# Substitutions in an antibody against a HigB family toxin

The target is a type II toxin-antitoxin system HigB family toxin from Deinococcus: MNVITSATLRRVQAEYPDAAAALEEWHTIVRRSTFANFAEIRDAFATASWVGPDYVIFNIRGNHYRLITRVNFPYQSFFLKHFLTHTEYDHWEP

The starting antibody Fv, numbered sequentially along each chain: VH: EVQLVQSGAEVKKPGSSVKVSCKASGGIFSYHRYSWVRQAPGQGLEWMGGIILLLDLINYAQKFQGRVTITADESTSTAYMELSSLRSEDTAVYYCARGPMGETIPASWGQGTLVTVSS VL: NFMLTQPHSVSESPGKTVTISCTRSSGSFSDGPVYWYQQRPGSAPTTVIYRNTKRPSGVPDRFSGSIDSSSNSASLTISGLKTEDEADYYCQSSELSTSVRVFGGGTKLTVL

Modelled complex:
């Protein structure tokens, strides 16, 4: 599947160097994959979350970061929307 | 600790509107799911709708479509629910509830706001 | 949309175990995890189970949740019943594609 855009991904990797390797691992899996639905995404990314109608949220570098995307299955693409620390995303924790 | 503080009780006439507020503390306001749930006297819980501000997602239960408006103000960390064309059967306690965008941790509930619709 | 059906009431003696069922009319709980809420008279609801089986911090381990896929039902089980467990209990689930949420009708637990 495609990642829209690679420039956005590289900017995030530059801004968050400690996440760069984990984001590259994520990108590698996504590029090799042809997901038809969220269940198939969840098979590849066991901790992924779905927020209807088309948001998919990935854990990056374990529980440290959240990558918020929109998915379009017909276009086989993920659109990068937000990249948050776990504190920004969940802030429920102490 | 997360706390949700709702506006005070209201007495309304039939045909008017009510706007209930829910002020959140803790966390980044726009990153949470805020839900509105009501409970008529002696009745069960009824989901009205919810908002996730970061994602521009607002949804409503079909029963309330056209009468309910859910909004949020990030600058004041406050969610709002407005119910129009009030009837006596809209007399209920109105709760806000806050959870994560994904369902990774439990929701927190506000204290409730009693709205009484009487002539 | 779907419905969640709960028994209207259940009762049991202190120290015993009770199970409250929640049956989903269409779809499955893999589409929308079940939440369980406890509501004591005059109080706001509190979460006792989230994501089918998980307990929030501070909820006693005598509260447990389970799913039975064959009957398309969820269950809240409370062991070692205490008089303080007397409350109304609600299940909730959602539709995956729309994120619309539905509550069950509620179950009154009486501890005699």
């Amino acid at each position: 599947m495609n990642v829209i855009t690679s420039a956005t991904l590289r900017r995030v990797q530059a801004e968050y160097p400690d996440a760069a390797a984990a984001l590259e691992e994520w990108h590698t899996i996504v590029r090799r994959s042809t997901f038809a639905n969220f269940a198939e995404i969840r098979d590849a990314f066991a901790t992924a979350s779905w927020v209807g109608p088309d948001y998919v949220i990935f854990n990056i570098r374990g529980n440290h970061y959240r990558l918020i995307t929109r998915v379009n299955f017909p276009y086989q693409s993920f659109f990068l929307k937000h990249f948050l620390t776990h504190t920004e995303y969940d802030h429920w924790e102490p | 600790e997360v706390q949700l503080v709702q506006s005070g009780a209201e007495v309304k006439k039939p045909g008017s509107s009510v706007k209930v507020s829910c002020k959140a503390s803790g966390g980044i306001f726009s990153y949470h799911r805020y839900s509105w749930v009501r409970q008529a006297p002696g009745q069960g819980l009824e989901w009205m709708g919810g908002i996730i501000l970061l994602l521009d997602l607002i949804n409503y239960a079909q029963k309330f479509q056209g009468r309910v408006t859910i909004t949020a103000d990030e600058s004041t960390s406050t969610a709002y629910m407005e119910l129009s064309s009030l009837r006596s059967e809209d007399t209920a306690v109105y709760y806000c509830a806050r959870g994560p965008m994904g369902e990774t941790i439990p929701a927190s509930w506000g204290q409730g706001t009693l709205v009484t619709v009487s002539s | 949309n779907f419905m969640l059906t709960q028994p209207h009431s259940v009762s049991e003696s202190p120290g015993k175990t009770v199970t409250i069922s929640c049956t989903r009319s269409s779809g499955s709980f893999s589409d929308g995890p079940v939440y369980w809420y406890q509501q004591r008279p005059g109080s706001a609801p509190t979460t006792v189970i989230y994501r089918n089986t998980k307990r929030p911090s501070g909820v006693p381990d005598r509260f447990s949740g389970s799913i039975d896929s064959s009957s398309n039902s969820a269950s809240l089980t409370i062991s070692g019943l205490k008089t303080e467990d007397e409350a109304d209990y609600y299940c909730q689930s959602s539709e995956l594609s729309t994120s619309v949420r539905v509550f069950g009708g509620g179950t009154k637990l009486t501890v005699l």

All structures and binding changes here come from computational prediction, not from measurement.

## Step 1: heavy Leu57→Trp + heavy Ala107→Tyr + light Ser97→Asp

Heavy Leu57 rests against target Tyr55, heavy Ala107 has no steady partner, and light Ser97 grazes target Gly52 and Pro53. The predicted effect is positive, and this variant becomes the reference, the design that substitutions are made on and compared with.

The tryptophan meets target Val51 and hydrogen-bonds to the Gly52 backbone, the tyrosine reaches target Trp92, and the aspartate stays peripheral. The added contacts may help, but no substitution is isolated.

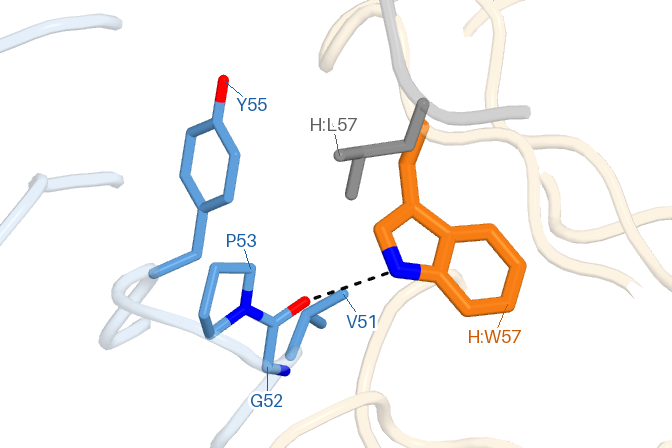
Heavy Leu57→Trp, old side chain gray and new orange, with target Val51, Gly52 and Tyr55 in blue. Throughout, dashed lines are the polar contacts of just the one model drawn; only those that persist from model to model count as bonds in the text.

## Step 2: heavy Pro100→Phe

Heavy Pro100 brushes target Tyr89, Asp90 and Trp92. The predicted effect is neutral, so the reference stands. Phenylalanine finds target Arg66, but the antibody shifts and heavy Met101 and Gly102 lose their hold on target Tyr89. Gains and losses may cancel.

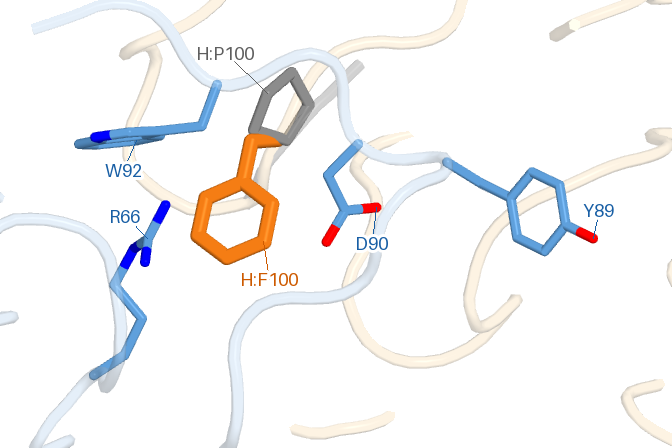
Heavy Pro100→Phe with target Arg66, Tyr89, Asp90 and Trp92.

## Step 3: heavy Leu54→Phe

Heavy Leu54 lies against target His82. The substitution is predicted to destabilize the complex and is dropped. The ring keeps that contact and adds target Ile68 and Leu84, so the contacts do not explain the decline.

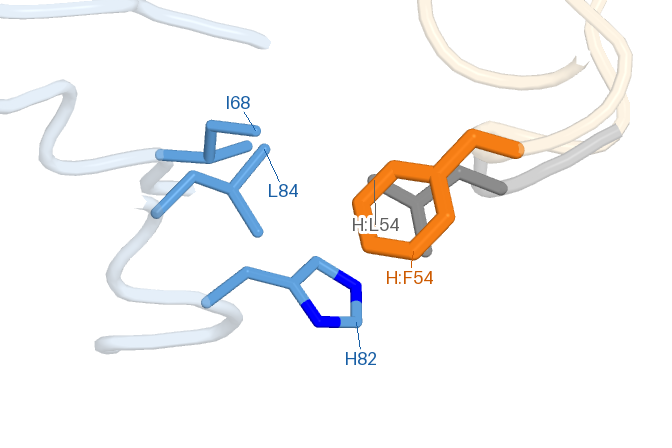
Heavy Leu54→Phe with target Ile68, His82 and Leu84.

## Step 4: heavy Met101→Phe

Heavy Met101 nestles among target Ile57, Ile68 and Tyr89. Here the predicted effect is negative, and methionine stays. Phenylalanine reaches both isoleucines but loses the tyrosine, suggesting that a flexible chain fits this hydrophobic patch better than a rigid ring.

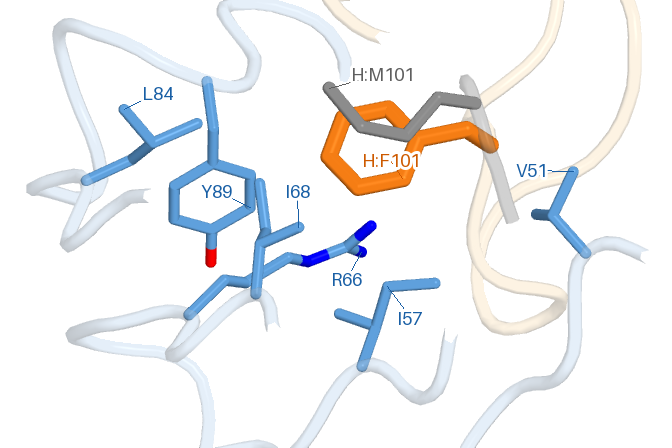
Heavy Met101→Phe with target Ile57, Ile68 and Tyr89.

## Step 5: heavy Tyr107→Ala

Heavy Tyr107 leans on target Trp92. Reverting it leaves predicted stability about the same, and the reference keeps tyrosine. Alanine gives up the contact, so the gain in step 1 probably owes more to the other substitutions.

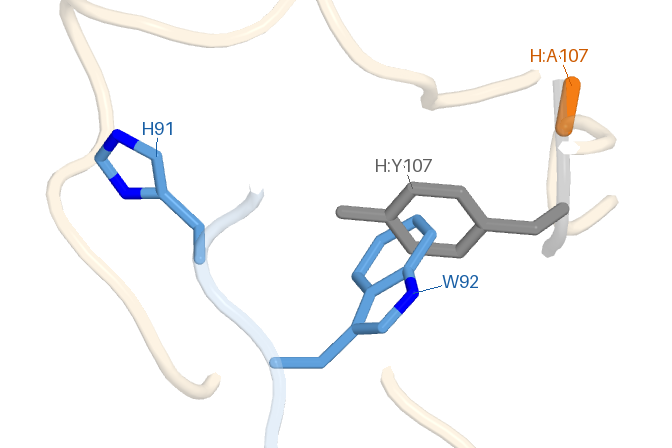
Heavy Tyr107→Ala with target His91 and Trp92.

## Step 6: heavy Tyr31→Thr + heavy Trp57→Leu

Heavy Tyr31 touches target Leu84, Glu88 and Tyr89, while heavy Trp57 holds target Val51 and Gly52. The pair is predicted to destabilize the complex and is discarded. Threonine keeps target Leu84 and hydrogen-bonds to the Glu88 backbone. Leucine only skims the tryptophan's partners, a plausible source of the loss.

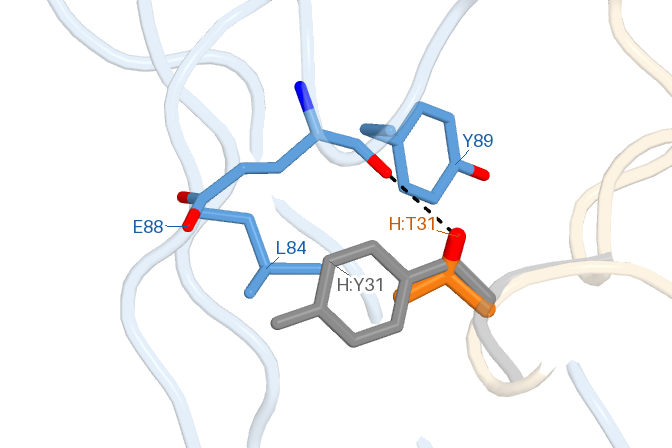
Heavy Tyr31→Thr with target Leu84, Glu88 and Tyr89.

## Step 7: heavy Leu55→Phe + light Asp97→Lys

Heavy Leu55 contacts target Val51 and Tyr55, its backbone hydrogen-bonding to the latter. Light Asp97 grazes target Gly52 and Pro53. The predicted effect is strongly negative, and neither is kept. No reliable bound arrangement emerges, so contacts cannot show whether added bulk or reversed charge is responsible.

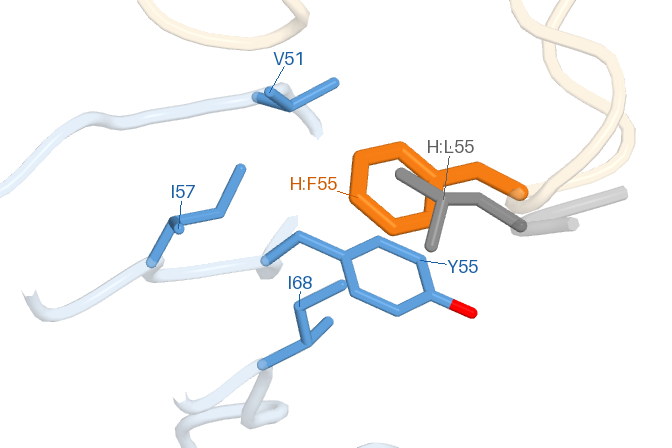
Heavy Leu55→Phe with target Val51, Tyr55, Ile57 and Ile68.

## Step 8: heavy Gly27→Asp + heavy Ile28→Thr + heavy Pro100→Asp

The glycine skims target His91, the isoleucine rests on target Glu88, and the proline brushes target Tyr89, Asp90 and Trp92. Together the substitutions are predicted to destabilize the complex, leaving the reference unchanged. Heavy Thr28 and Asp100 hydrogen-bond to target His91 and Tyr89, respectively. However, heavy Asp100 lies near target Asp90, and repulsion may outweigh those bonds.

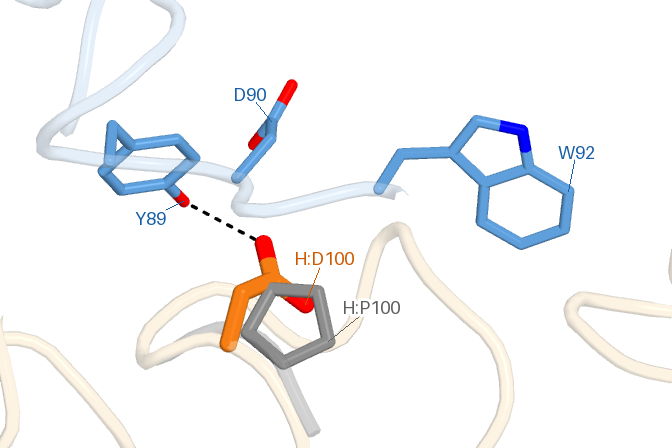
Heavy Pro100→Asp with target Tyr89, Asp90 and Trp92.

## Step 9: light Arg101→Met

Light Arg101 makes no lasting contact with the target. Its replacement is predicted to stabilize the complex greatly, giving a new reference. Methionine has no steady target partner either, but light Leu96 gains target Phe38 and Ala39, and light Asp97 gains target Trp50, while some other contacts lapse. The benefit is probably indirect, through the way the light chain's CDR3 loop settles.

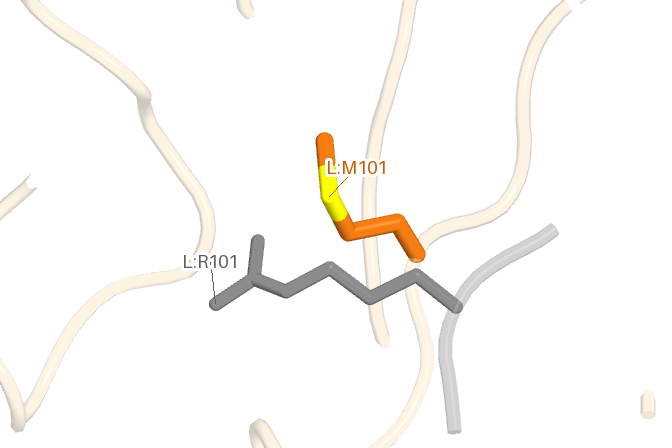
Light Arg101→Met, with no target residue close enough to draw.

## Step 10: heavy Gly102→Asp + light Asp97→Leu

Heavy Gly102 skims target Ser49, Val51 and Ile57. Light Asp97 lies against target Trp50 and hydrogen-bonds to the Gly52 backbone. A strongly negative predicted effect rules the pair out. Although heavy Asp102 forms a salt bridge with target Arg66, light Leu96 and Thr98 lose contacts with target Trp50, which may matter more.

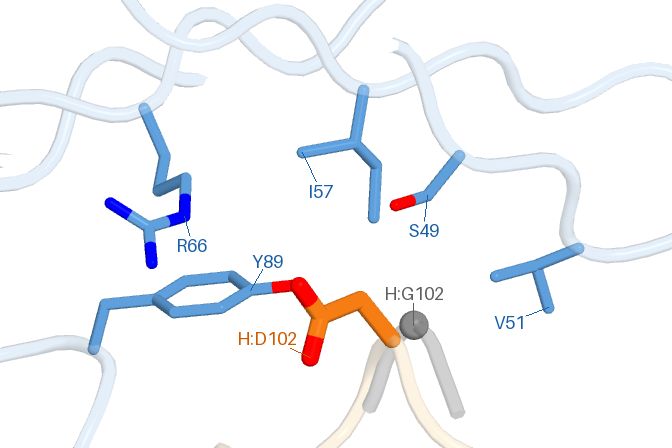
Heavy Gly102→Asp with target Ser49, Arg66 and Tyr89.

## Step 11: light Ser99→Asn

Light Ser99 only just reaches target Gly52. This substitution is predicted to destabilize the complex severely, so serine remains. Asparagine hydrogen-bonds to the backbone of target Trp50 and Gly52, but light Leu96 and Asp97 stop packing against that tryptophan. The new bonds seem a poor trade.

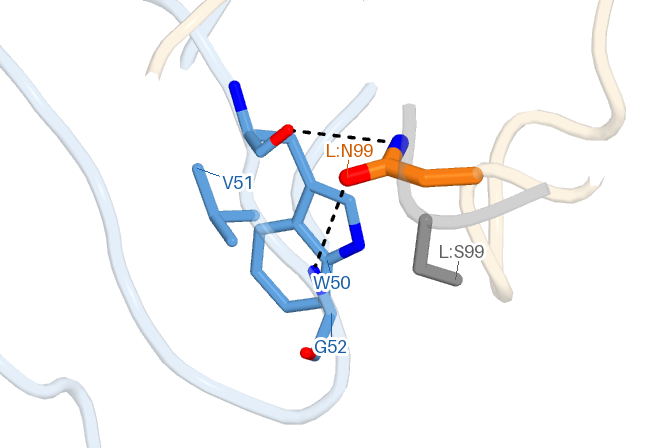
Light Ser99→Asn with target Trp50, Val51 and Gly52.

## Step 12: heavy Leu54→Gln + light Asp97→Phe + light Thr98→Met

Heavy Leu54 touches target His82, light Asp97 holds target Trp50 and Gly52, and light Thr98 hydrogen-bonds to the target Trp50 backbone. The predicted effect is sharply negative, and all are dropped. Glutamine retains target His82 and phenylalanine meets target Phe38 and Trp50, but methionine hardly reaches Trp50. Lost hydrogen bonds to the target backbone are a likely cost.

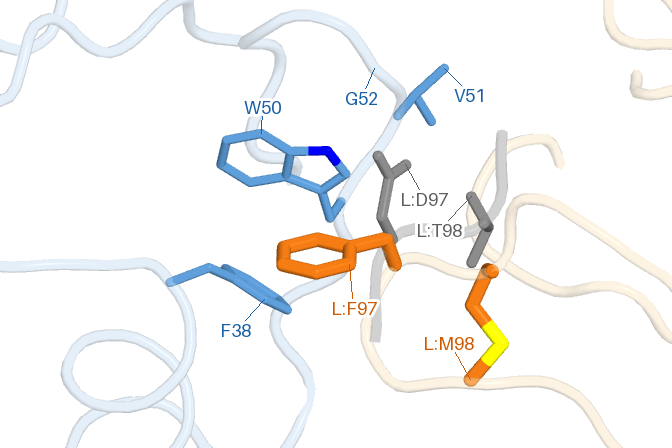
Light Asp97→Phe + light Thr98→Met with target Phe38, Trp50 and Gly52.

## Step 13: light Asp31→Val

Light Asp31 makes glancing contact with target Arg42. With a neutral predicted effect, the reference holds. Valine is just as marginal, suggesting that this position contributes little.

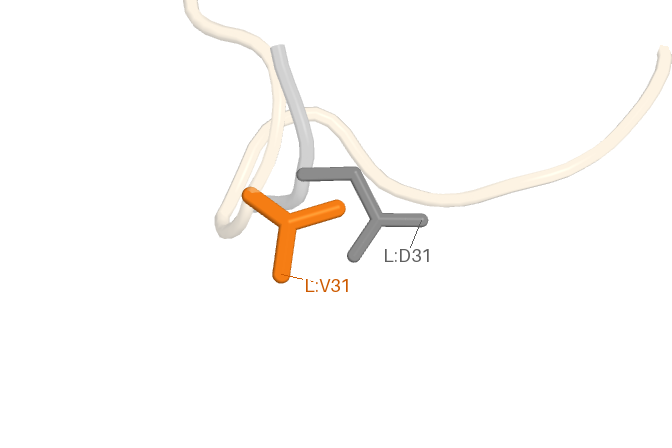
Light Asp31→Val, with no target residue near enough to show.

## Step 14: light Tyr50→Phe + light Asp97→Ser

Light Tyr50, in the framework, rests on target Pro94, while light Asp97 engages target Trp50 and Gly52. The combination is predicted to destabilize the complex and is set aside. Phenylalanine adds target Trp92, but serine makes only faint contact and light Thr98 loses its bonds to target Trp50. Loosening this loop may again be the cause.

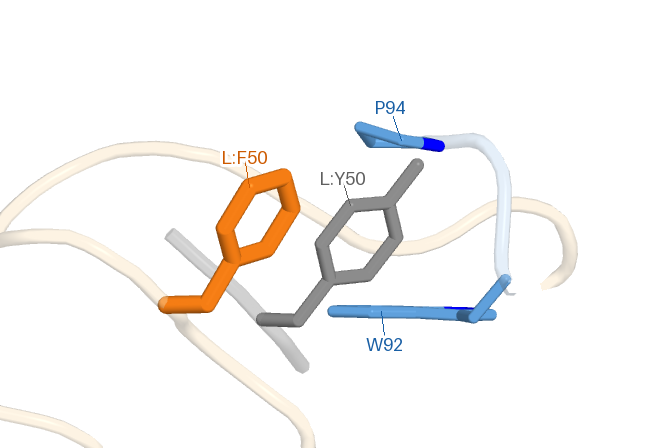
Light Tyr50→Phe with target Trp92 and Pro94.

## Step 15: heavy Trp57→Leu + light Glu95→Asp + light Leu96→Ile

Heavy Trp57 holds target Val51 and Gly52, light Glu95 has no steady partner, and light Leu96 covers target Phe38, Ala39 and Trp50. The predicted effect is negative, so none carries forward. Heavy Leu57 turns to target Tyr55, light Asp95 stays unengaged, and light Ile96 meets target Phe38 and Arg42. Losses around target Trp50 and Gly52 could each contribute.

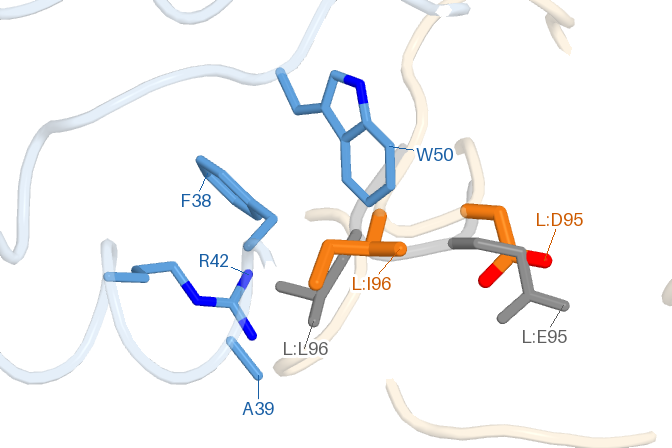
Light Glu95→Asp + light Leu96→Ile with target Phe38, Ala39, Arg42 and Trp50.

## Step 16: heavy Tyr31→Thr + heavy Tyr107→Arg

Heavy Tyr31 contacts target Leu84 and Glu88, and heavy Tyr107 leans on target Trp92. This pair is predicted to stabilize the complex and enters the reference. Threonine hydrogen-bonds to the target Glu88 backbone, while arginine keeps target Trp92 and forms salt bridges with Asp90 and Glu93. Heavy Val2 and His32 also engage target His91. Charge complementarity is a plausible reason, though the substitutions are not tested separately.

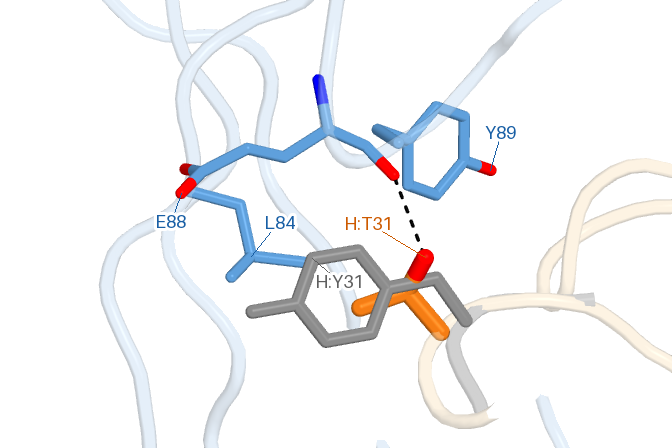
Heavy Tyr31→Thr with target Leu84, Glu88 and Tyr89.

## Step 17: heavy Arg107→Phe + light Thr98→Tyr

Heavy Arg107 engages target Asp90, Trp92 and Glu93, and light Thr98 bonds to the target Trp50 backbone. The predicted effect is strongly negative, and the reference stays. Phenylalanine keeps target Trp92 but cannot form salt bridges, and tyrosine merely grazes target Trp50. Either loss of polar contacts could be costly.

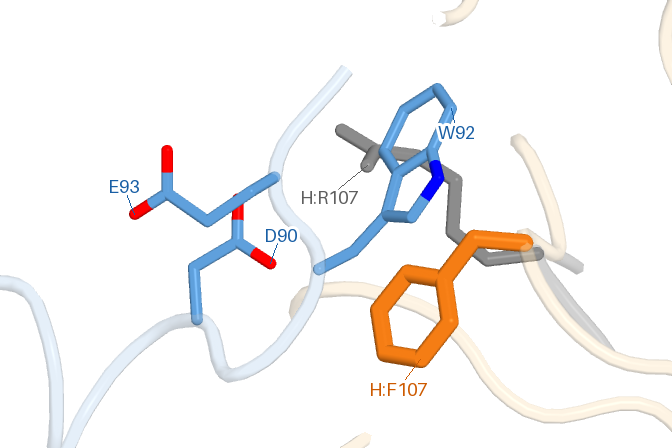
Heavy Arg107→Phe with target Asp90, Trp92 and Glu93.

## Step 18: heavy Gly102→Ile + light Tyr50→Arg

The backbone of heavy Gly102 hydrogen-bonds to target Tyr89, and light Tyr50 bonds to target Glu93. Replacing both is predicted to destabilize the complex, so neither change is adopted. Isoleucine meets target Ser49 and Ile57 instead, arginine scarcely reaches target Glu93, and light Arg51 loses its salt bridge to target Asp90. The new packing apparently fails to compensate.

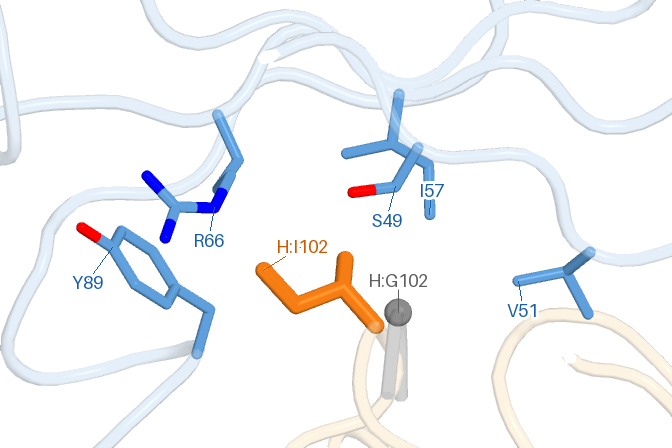
Heavy Gly102→Ile with target Ser49, Ile57 and Tyr89.

## The final design

The best design is the reference from step 16: VH: EVQLVQSGAEVKKPGSSVKVSCKASGGIFSTHRYSWVRQAPGQGLEWMGGIILLLDWINYAQKFQGRVTITADESTSTAYMELSSLRSEDTAVYYCARGPMGETIPRSWGQGTLVTVSS VL: NFMLTQPHSVSESPGKTVTISCTRSSGSFSDGPVYWYQQRPGSAPTTVIYRNTKRPSGVPDRFSGSIDSSSNSASLTISGLKTEDEADYYCQSSELDTSVMVFGGGTKLTVL

It carries heavy Tyr31→Thr + heavy Leu57→Trp + heavy Ala107→Arg + light Ser97→Asp + light Arg101→Met. Together these are predicted to stabilize the complex greatly relative to the start, and the interface is modelled with confidence.

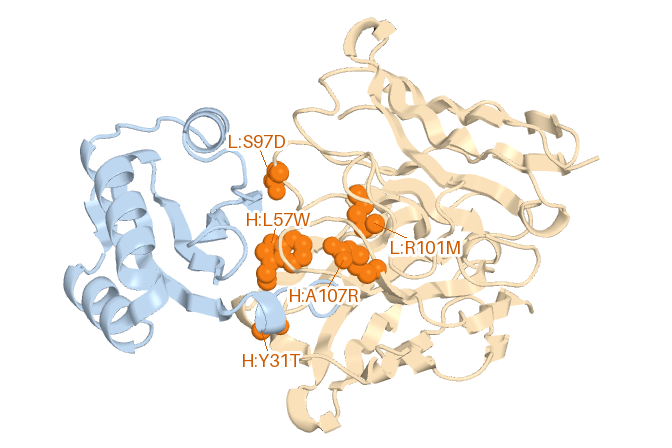
The final complex, target pale blue and antibody pale orange, with side chains that differ from the start as orange spheres.

## What this target wants

Around target Trp50 and Gly52, the predictions favor packing combined with hydrogen bonds to the backbone. Light Leu96 supplies hydrophobic contact, the short polar light Asp97 and Thr98 supply bonds, and heavy Trp57 does both. Methionine at light position 101 appears to support this indirectly.

On the hydrophobic surface of target Tyr55, Ile57, Ile68 and Leu84, they favor nonaromatic, nonpolar side chains: heavy Leu54, Leu55 and Met101. Along the target's acidic end, they favor designs with heavy Arg107 and light Arg51 facing target Asp90 and Glu93, and with heavy Thr31, His32 and Gly102 hydrogen-bonding nearby.

The predictions argue against phenylalanine at heavy positions 54 and 101 and asparagine at light position 99. Less certainly, since the substitutions come in groups, they disfavor an acid beside target Asp90, a side chain at heavy position 102, and bulky replacements for heavy Leu55 or light Asp97 and Thr98.